Q: One phenylalanine stands out on the helical face of this target, a phage protein, as a large aromatic ring among mostly charged and polar neighbours. The binder is an antibody Fv, and each round alters it and compares the result with the best version so far, the template.
Target: MSFNLANKTLAERAEIEDEKSRLFDLWQSNLGKAKGEAARLFGERAKRKGRWAEWVRSELDGMSPPEYANMVRSEVNRLMAANK
Starting Fv, VH then VL: VH: QVQLQESGPELVKPGASVKISCKASGYTFTSYIMSWVKQSNGKSLEWIGIIQPGNGKTNYNQKFKGKATLTVDQASSTAYMQLNSLTSEDSAVYYCVRLDYDLNSFDYWGQGTTLTVSS VL: DIVLTQSPSSIYASLGERVTLTCKASQDIYDIVNWFQQKPGKSPKTLIYRADQLVDGVPSRFSGGGSGQDYSLTISSLEFEDIGIYYCLQNAKYPYTFGGGTRLEIK

This is the structural model for those sequences.
């Protein structure tokens, strides 16, 4: 469900815009790092075989902030789709 | 329909300043980033910087720090670029272009503002 | 700064021909690549974002691809309206940078 600004107070609209700015800055500052980390995780698929997915979850749970971990997870999923 | 309408052509003397405007319509102004691009000799393109209209935060190409100043007026949905201490090397076409936060897409371009710096 | 090298500088091709333009980055740009077209005397029009995502309303004969440092734009069947200059742009890392362009001409 996307937020509709028409249903928000001025304070709530400001918070939404601040969060968008924060997420953009997070993306811009960490995109390369997240993609590199995803490549590292994906590269262990053959070595770890059936335990790989569990190991990836453990690695992602150890990453912070959660938005960065989500960037890494999303990129791992992209690599999986591209290499199915 | 999304539209970016830039101010008209400028003919100015060396050493002067100019302020180019980019009026946005057809979308919520603060929901997208505004970027500025210089095109020299009808071909060579350089990124000048971005401004986040909701909070006024900017990021500049180091080459343009001190040369360009980016601002917005939210009430009029207008972005501005001021260029200072003009020389003939500043003669170019200047574009505003919208950057989508989520898609990393430069999706709509203004029509361009031609600046001629001449003695 | 990330350098984008486009090749070839010019393409002369026949109507209906498959055309491929390349954009090579000096380092990984993580698929954060826009392709845009500039027709003579006009402002740019973006065709592709994130390397392979087609902008709504752009004809399906355009496609993008590549990864890492090597990216391409393909026109599957060249049409007369496709003449112009094509640029790649990376917005993965500040400062954002452009390729030098590929001029596409008919015949």
């Amino acid at each position: 469900m996307s937020f509709n600004l028409a249903n928000k107070t001025l304070a709530e609209r400001a918070e939404i815009e601040d969060e968008k700015s924060r997420l953009f800055d997070l993306w811009q500052s960490n995109l390369g790092k997240a993609k590199g980390e995803a490549a590292r995780l994906f590269g262990e698929r053959a070595k770890r075989k059936g335990r790989w997915a569990e190991w990836v979850r453990s690695e992602l749970d150890g990453m912070s902030p959660p938005e960065y971990a989500n960037m890494v997870r999303s990129e791992v999923n992209r690599l999986m789709a591209a290499n199915k | 329909q999304v539209q970016l309408q830039e101010s008209g052509p400028e003919l100015v003397k060396p050493g002067a300043s100019v302020k180019i405007s980019c009026k946005a319509s057809g979308y919520t102004f603060t929901s997208y980033i505004m970027s500025w691009v210089k095109q020299s000799n009808g071909k060579s393109l350089e990124w000048i910087g971005i401004i986040q209209p909701g909070n006024g935060k900017t990021n500049y190409n180091q080459k343009f720090k001190g040369k360009a100043t980016l601002t917005v007026d939210q009430a009029s949905s207008t972005a501005y670029m001021q260029l200072n201490s003009l020389t003939s090397e500043d003669s170019a076409v200047y574009y505003c272009v919208r950057l989508d936060y989520d898609l990393n897409s430069f999706d709509y371009w203004g029509q361009g503002t031609t600046l001629t710096v001449s003695s | 700064d990330i350098v984008l090298t486009q090749s070839p500088s010019s393409i002369y091709a026949s109507l209906g021909e498959r055309v491929t333009l390349t954009c090579k980055a000096s380092q990984d740009i993580y698929d954060i690549v826009n392709w845009f077209q500039q027709k003579p005397g006009k402002s740019p029009k973006t065709l592709i974002y994130r390397a392979d995502q087609l902008v709504d309303g752009v004809p399906s004969r355009f496609s993008g691809g590549g990864s890492g440092q090597d990216y391409s734009l393909t026109i599957s069947s060249l049409e007369f309206e496709d003449i112009g200059i094509y640029y790649c742009l990376q917005n993965a890392k500040y400062p954002y940078t452009f390729g030098g362009g590929t001029r596409l001409e008919i015949k």
What does the starting antibody place around that ring?

A: The ring is F24. Heavy-chain residues H:I33, H:I50, H:L99 and H:Y101 pack against it. Nearby, H:K57 forms a salt bridge with D25, while the light chain covers Q28, L31 and K35 and reaches R78 through L:D31. Prefixes mark the antibody chains, each numbered straight through from its first residue; residues without a prefix belong to the target. Nobody has measured binding here: the structures and the outcomes alike are computed by a structure prediction model.

Q: The first round pairs H:K57R in CDR-H2 with L:Y94R in CDR-L3. What happens?

A: H:K57 holds its salt bridge with D25, and L:Y94 lays its ring against Q28. With both substitutions, the modelled interface deteriorates, and the template stays as it is. The model settles on no reliable placement, so the new contacts can't be read. H:K57R keeps the positive charge while L:Y94R trades an aromatic ring for one, but the pair doesn't show which change is responsible.

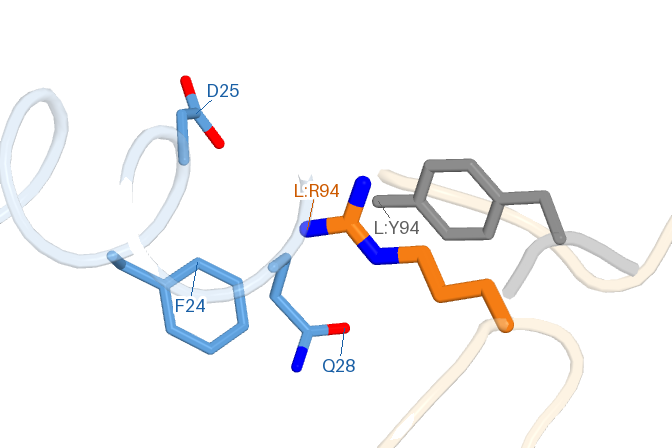
Close-up of L:Y94R, old side chain gray and new one orange, with target residues F24, D25 and Q28 in blue. Throughout, dashed lines are the polar contacts of just the one model drawn; the discussion ignores those that don't recur across predictions.

Q: What about H:I33E, in CDR-H1?

A: H:I33 is one of the apolar side chains packed on F24. With glutamate there, the modelled interface deteriorates sharply, and the substitution is dropped. No dependable pose emerges. The likely reason is polarity: a charged carboxylate is a poor partner for an aromatic ring.

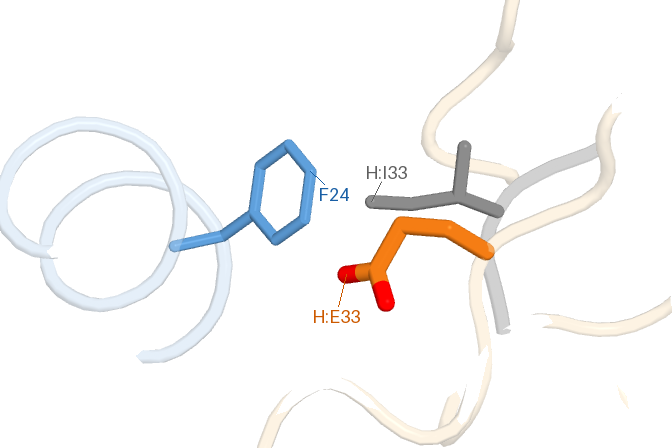
H:I33E beside target residue F24.

Q: And L:Y30W in CDR-L1 together with L:Y96F in CDR-L3?

A: L:Y30 packs on L31, G32 and K35, and its backbone hydrogen-bonds to K35. L:Y96 packs on Q28 and also hydrogen-bonds to it. After the double substitution the modelled interface holds level, so the template is kept. Both new rings preserve the packing, while the two hydrogen bonds disappear. Aromatic surface probably matters more than those bonds, although two opposite effects could be cancelling out.

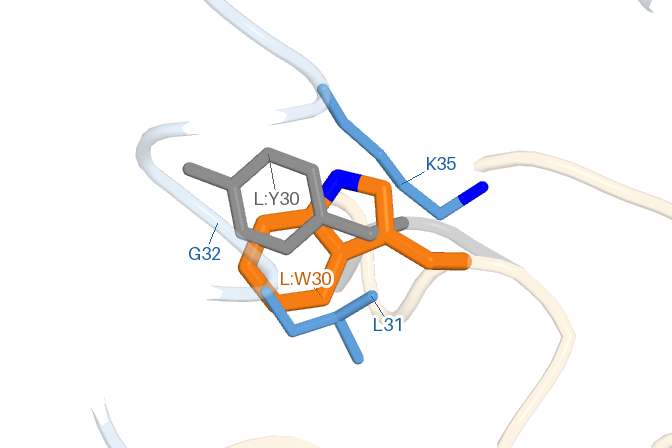
L:Y30W with target residues L31, G32 and K35.

Q: The next pair is H:Q52R in CDR-H2 and L:K93Q in CDR-L3. How does it fare?

A: H:Q52 hydrogen-bonds to S21 and D25 and packs on S21; L:K93 only grazes Q28. The modelled interface deteriorates, and neither substitution is carried forward. Again the prediction gives no trustworthy arrangement to inspect. H:52 has more contacts to lose than L:93, but the pair can't assign the blame.

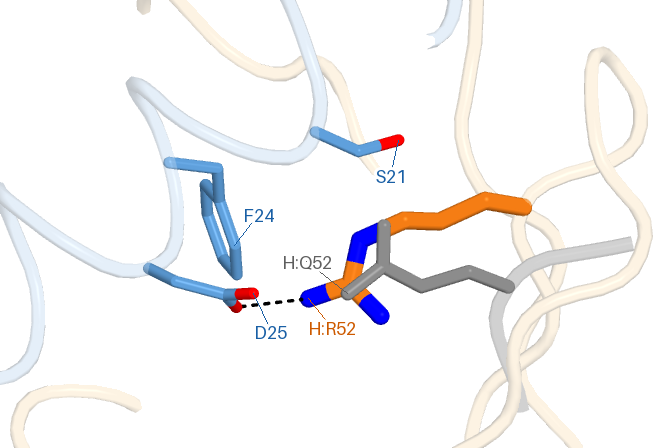
H:Q52R with target residues S21, F24 and D25.

Q: What does L:D31E do in CDR-L1?

A: L:D31 makes a salt bridge with R78. Glutamate keeps the negative charge on a slightly longer side chain. Here the modelled interface improves, and L:E31 enters the template. The new residue forms salt bridges with both K35 and R78, so the likely benefit is an acid that reaches two basic partners.

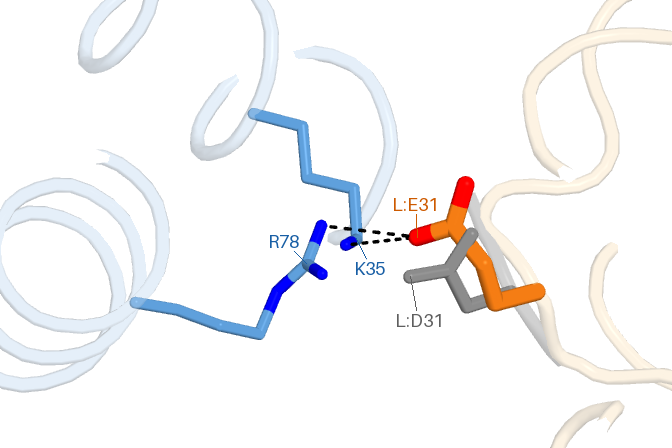
L:D31E with target residues K35 and R78.

Q: Now L:Y94D, a single substitution in CDR-L3?

A: L:Y94 still packs its ring on Q28. With aspartate, the modelled interface deteriorates sharply; the template is unchanged. The model finds no convincing pose. Aspartate removes the aromatic surface and adds a negative charge to a site that already contains acidic residues, which may explain the drop.

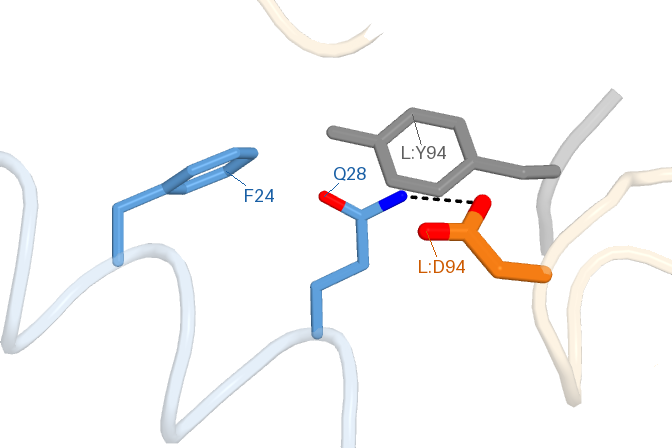
L:Y94D with target residues F24 and Q28.

Q: And L:Y96S, two positions along the same loop?

A: L:Y96 both packs on Q28 and hydrogen-bonds to it. The modelled interface deteriorates sharply, and tyrosine stays. No clear binding arrangement is predicted. Serine keeps a hydroxyl but has no ring, so the missing aromatic bulk is the probable cause. That agrees with the level result when phenylalanine was tried here alongside L:Y30W.

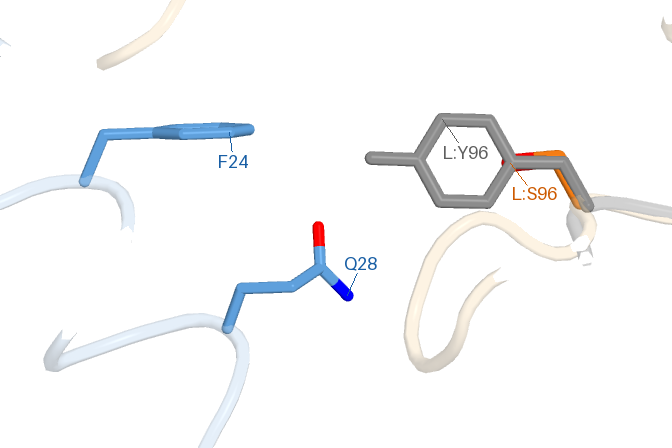
L:Y96S laid onto the earlier design's pose, with target residues F24 and Q28.

Q: H:Q52H in CDR-H2 then comes with L:N91W in CDR-L3. What changes?

A: In the current template H:Q52 hydrogen-bonds to S21 and packs on it, while L:N91 offers a backbone hydrogen bond to Q28. The modelled interface improves, and both substitutions are carried forward. H:H52 now packs on S21 and F24. L:W91 packs on F24 and W27 and keeps its backbone bond. Elsewhere, H:N55 gains a hydrogen bond to D18 and H:D102 gains one to the backbone of M1, while H:T30 loses one to E17. Added aromatic contact is the likely theme, but the credit can't be divided between the two.

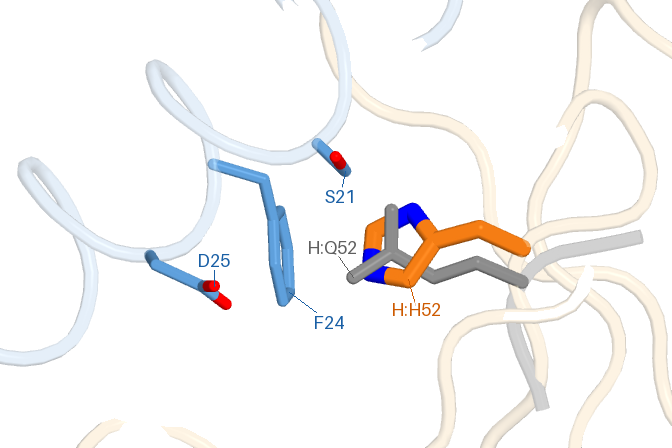
H:Q52H with target residues S21, F24 and D25.

Q: H:D102 now touches M1. What does H:D102S do in CDR-H3?

A: The aspartate side chain hydrogen-bonds to the backbone of M1. With serine, the modelled interface is essentially unchanged, and the template keeps H:D102. Serine makes no lasting contact with the target, so that hydrogen bond probably contributes little.

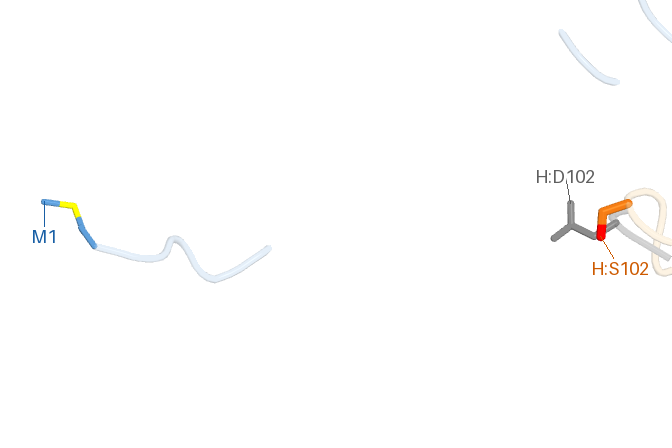
H:D102S with target residue M1.

Q: And L:Y96N, back in CDR-L3?

A: The tyrosine's packing and hydrogen bond on Q28 are both at stake. The modelled interface deteriorates sharply, and the substitution is rejected. The model offers no credible pose. Asparagine can hydrogen-bond but has no aromatic ring, so polarity alone seems insufficient here.

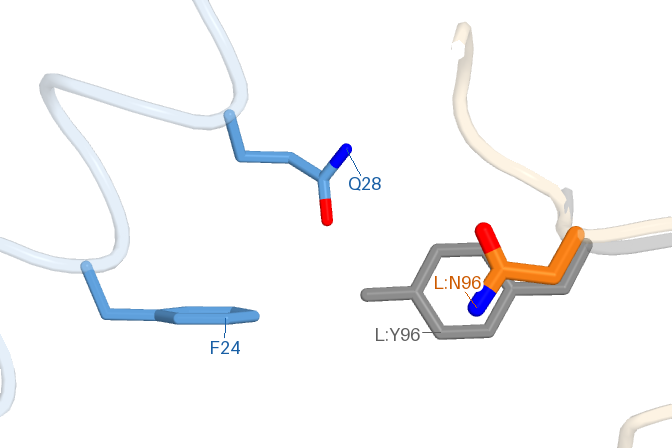
L:Y96N laid onto the earlier design's pose, with target residues F24 and Q28.

Q: What of H:N104L in CDR-H3, joined with L:Y94R?

A: H:N104 packs on W27, and L:Y94 on Q28. The modelled interface stays about where it was, so the template stands. H:L104 still packs on W27. L:R94 packs on Q28 and adds a salt bridge with D25, while H:D102 loses its bond to M1. The new charge pairing may offset the lost ring, but the effect of each substitution remains hidden.

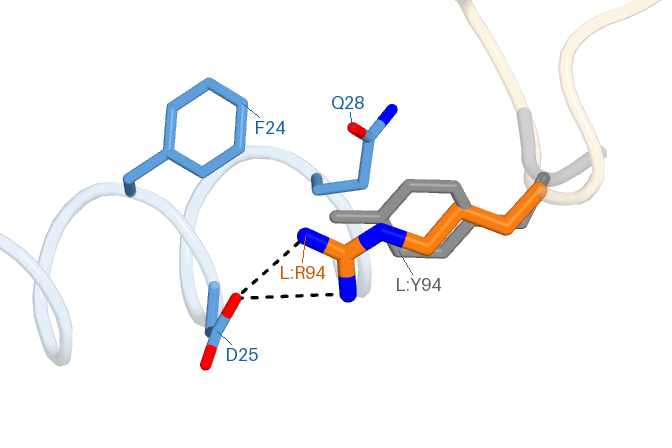
L:Y94R with target residues F24, D25 and Q28.

Q: And L:I32S in CDR-L1?

A: In this template L:I32 packs on W27. The modelled interface deteriorates, and isoleucine is retained. Serine loses W27 and makes only a marginal contact with L31. A small polar side chain probably can't replace the apolar surface.

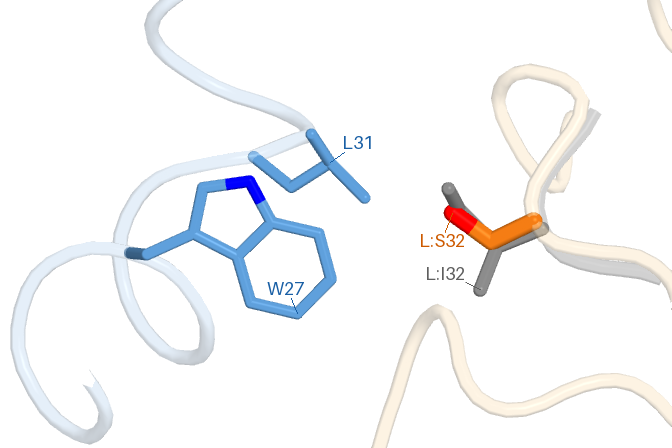
L:I32S with target residues W27 and L31.

Q: What does H:N104P do in CDR-H3, on its own?

A: H:N104 packs on W27. The modelled interface improves, and H:P104 joins the template. Proline packs on W27 too. Meanwhile H:D102 loses its bond to M1, L:W91 no longer packs on F24, and L:R50 sits close to R78, which carries the same charge. None of these contacts explains the gain.

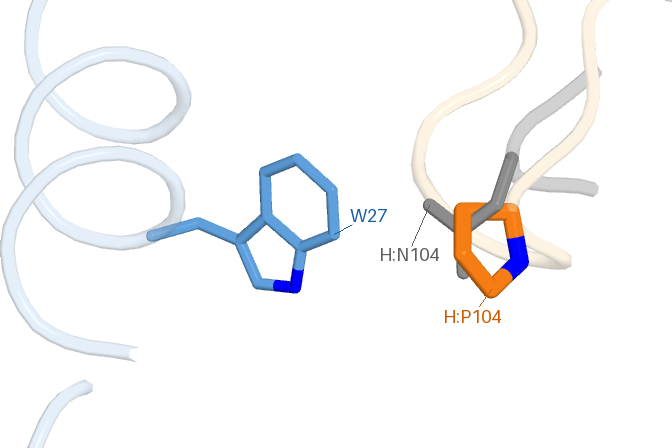
H:N104P with target residue W27.

Q: How does L:Y96D behave?

A: The template's tyrosine still packs on Q28 and hydrogen-bonds to it. With aspartate the modelled interface deteriorates sharply, and the template is untouched. No believable pose results. As with serine and asparagine, the ring is gone, which is the likeliest common cause.

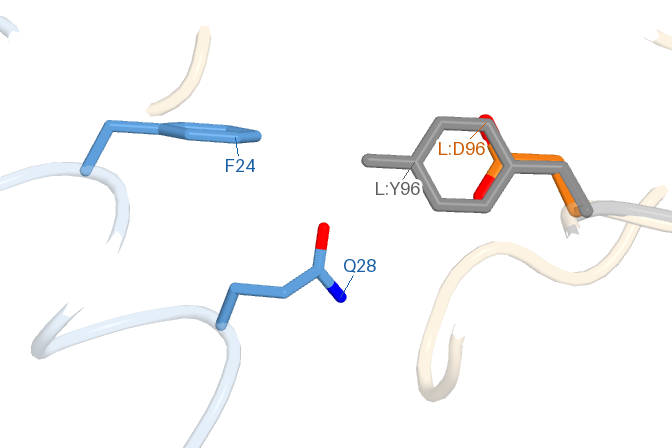
L:Y96D laid onto the earlier design's pose, with target residues F24 and Q28.

Q: And H:H52R, in CDR-H2?

A: H:H52 packs on S21 and F24. The modelled interface deteriorates sharply, so histidine stays. Arginine packs on S21 and gains a salt bridge with D25, but it loses F24, and H:T30 loses its backbone hydrogen bond to K20. One more charge pair apparently doesn't make up for the lost aromatic contact.

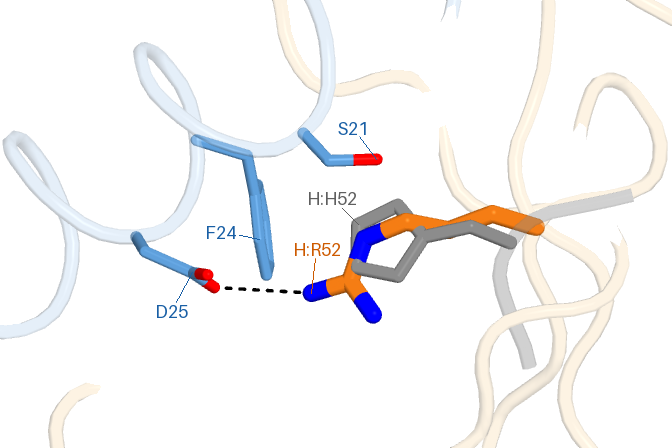
H:H52R with target residues S21, F24 and D25.

Q: What about L:I29V, in CDR-L1?

A: L:I29 has no lasting contact with the target. The modelled interface improves, and valine is carried forward. L:V29 makes no such contact either, so the contacts leave this gain unexplained.

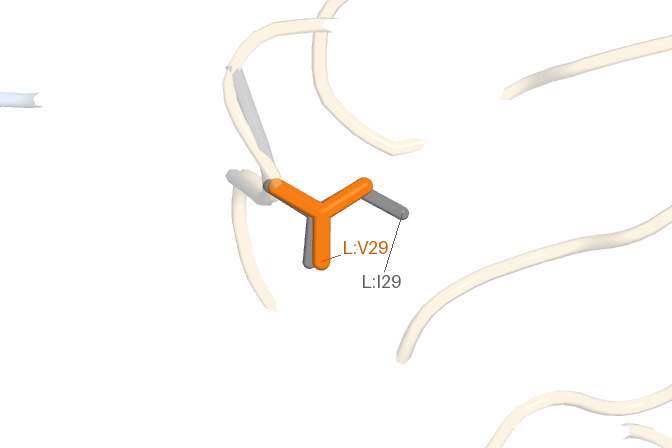
L:I29V, with no target residue close enough to be drawn.

Q: Which design is best overall, then?

A: The template after L:I29V. It combines H:Q52H, H:N104P, L:I29V, L:D31E and L:N91W, and its modelled interface is far better than the starting one.
Best design, VH then VL: VH: QVQLQESGPELVKPGASVKISCKASGYTFTSYIMSWVKQSNGKSLEWIGIIHPGNGKTNYNQKFKGKATLTVDQASSTAYMQLNSLTSEDSAVYYCVRLDYDLPSFDYWGQGTTLTVSS VL: DIVLTQSPSSIYASLGERVTLTCKASQDVYEIVNWFQQKPGKSPKTLIYRADQLVDGVPSRFSGGGSGQDYSLTISSLEFEDIGIYYCLQWAKYPYTFGGGTRLEIK

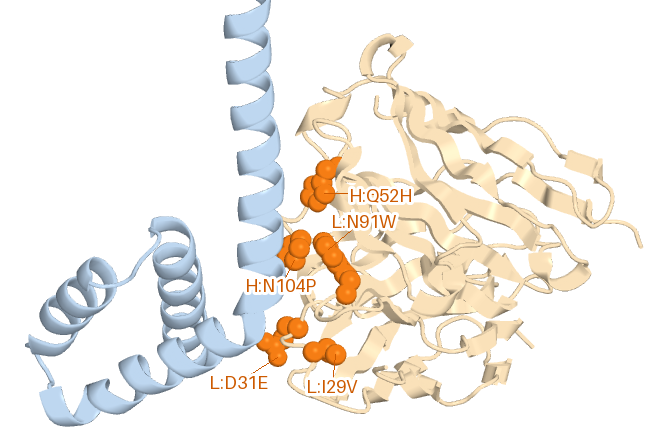
The whole final complex, target pale blue and binder pale orange, with the side chains that differ from the start as orange spheres.

Q: What does this target want from a binder?

A: The predictions favor apolar and aromatic surface over F24, W27 and Q28, with charges matched around it. H:33 needs an apolar side chain against F24, and L:32 needs one near W27 and L31. L:96 calls for an aromatic ring: serine, asparagine and aspartate all fail badly in the model, while phenylalanine holds level in a pair. At H:52, histidine is favored over arginine, though its original gain is shared with L:W91. At L:94, tyrosine is the safer choice; aspartate does badly, and arginine has been tried only in pairs, with mixed results.

At the edges, an acid at L:31, preferably glutamate, suits the basic K35 and R78, and H:K57 pairs with D25. Proline at H:104 and valine at L:29 are favored for reasons the contacts don't reveal, while H:102 seems to matter little. What to avoid is an acid or a small polar residue where a ring or apolar side chain does the packing, and a new salt bridge bought by giving up contact with F24.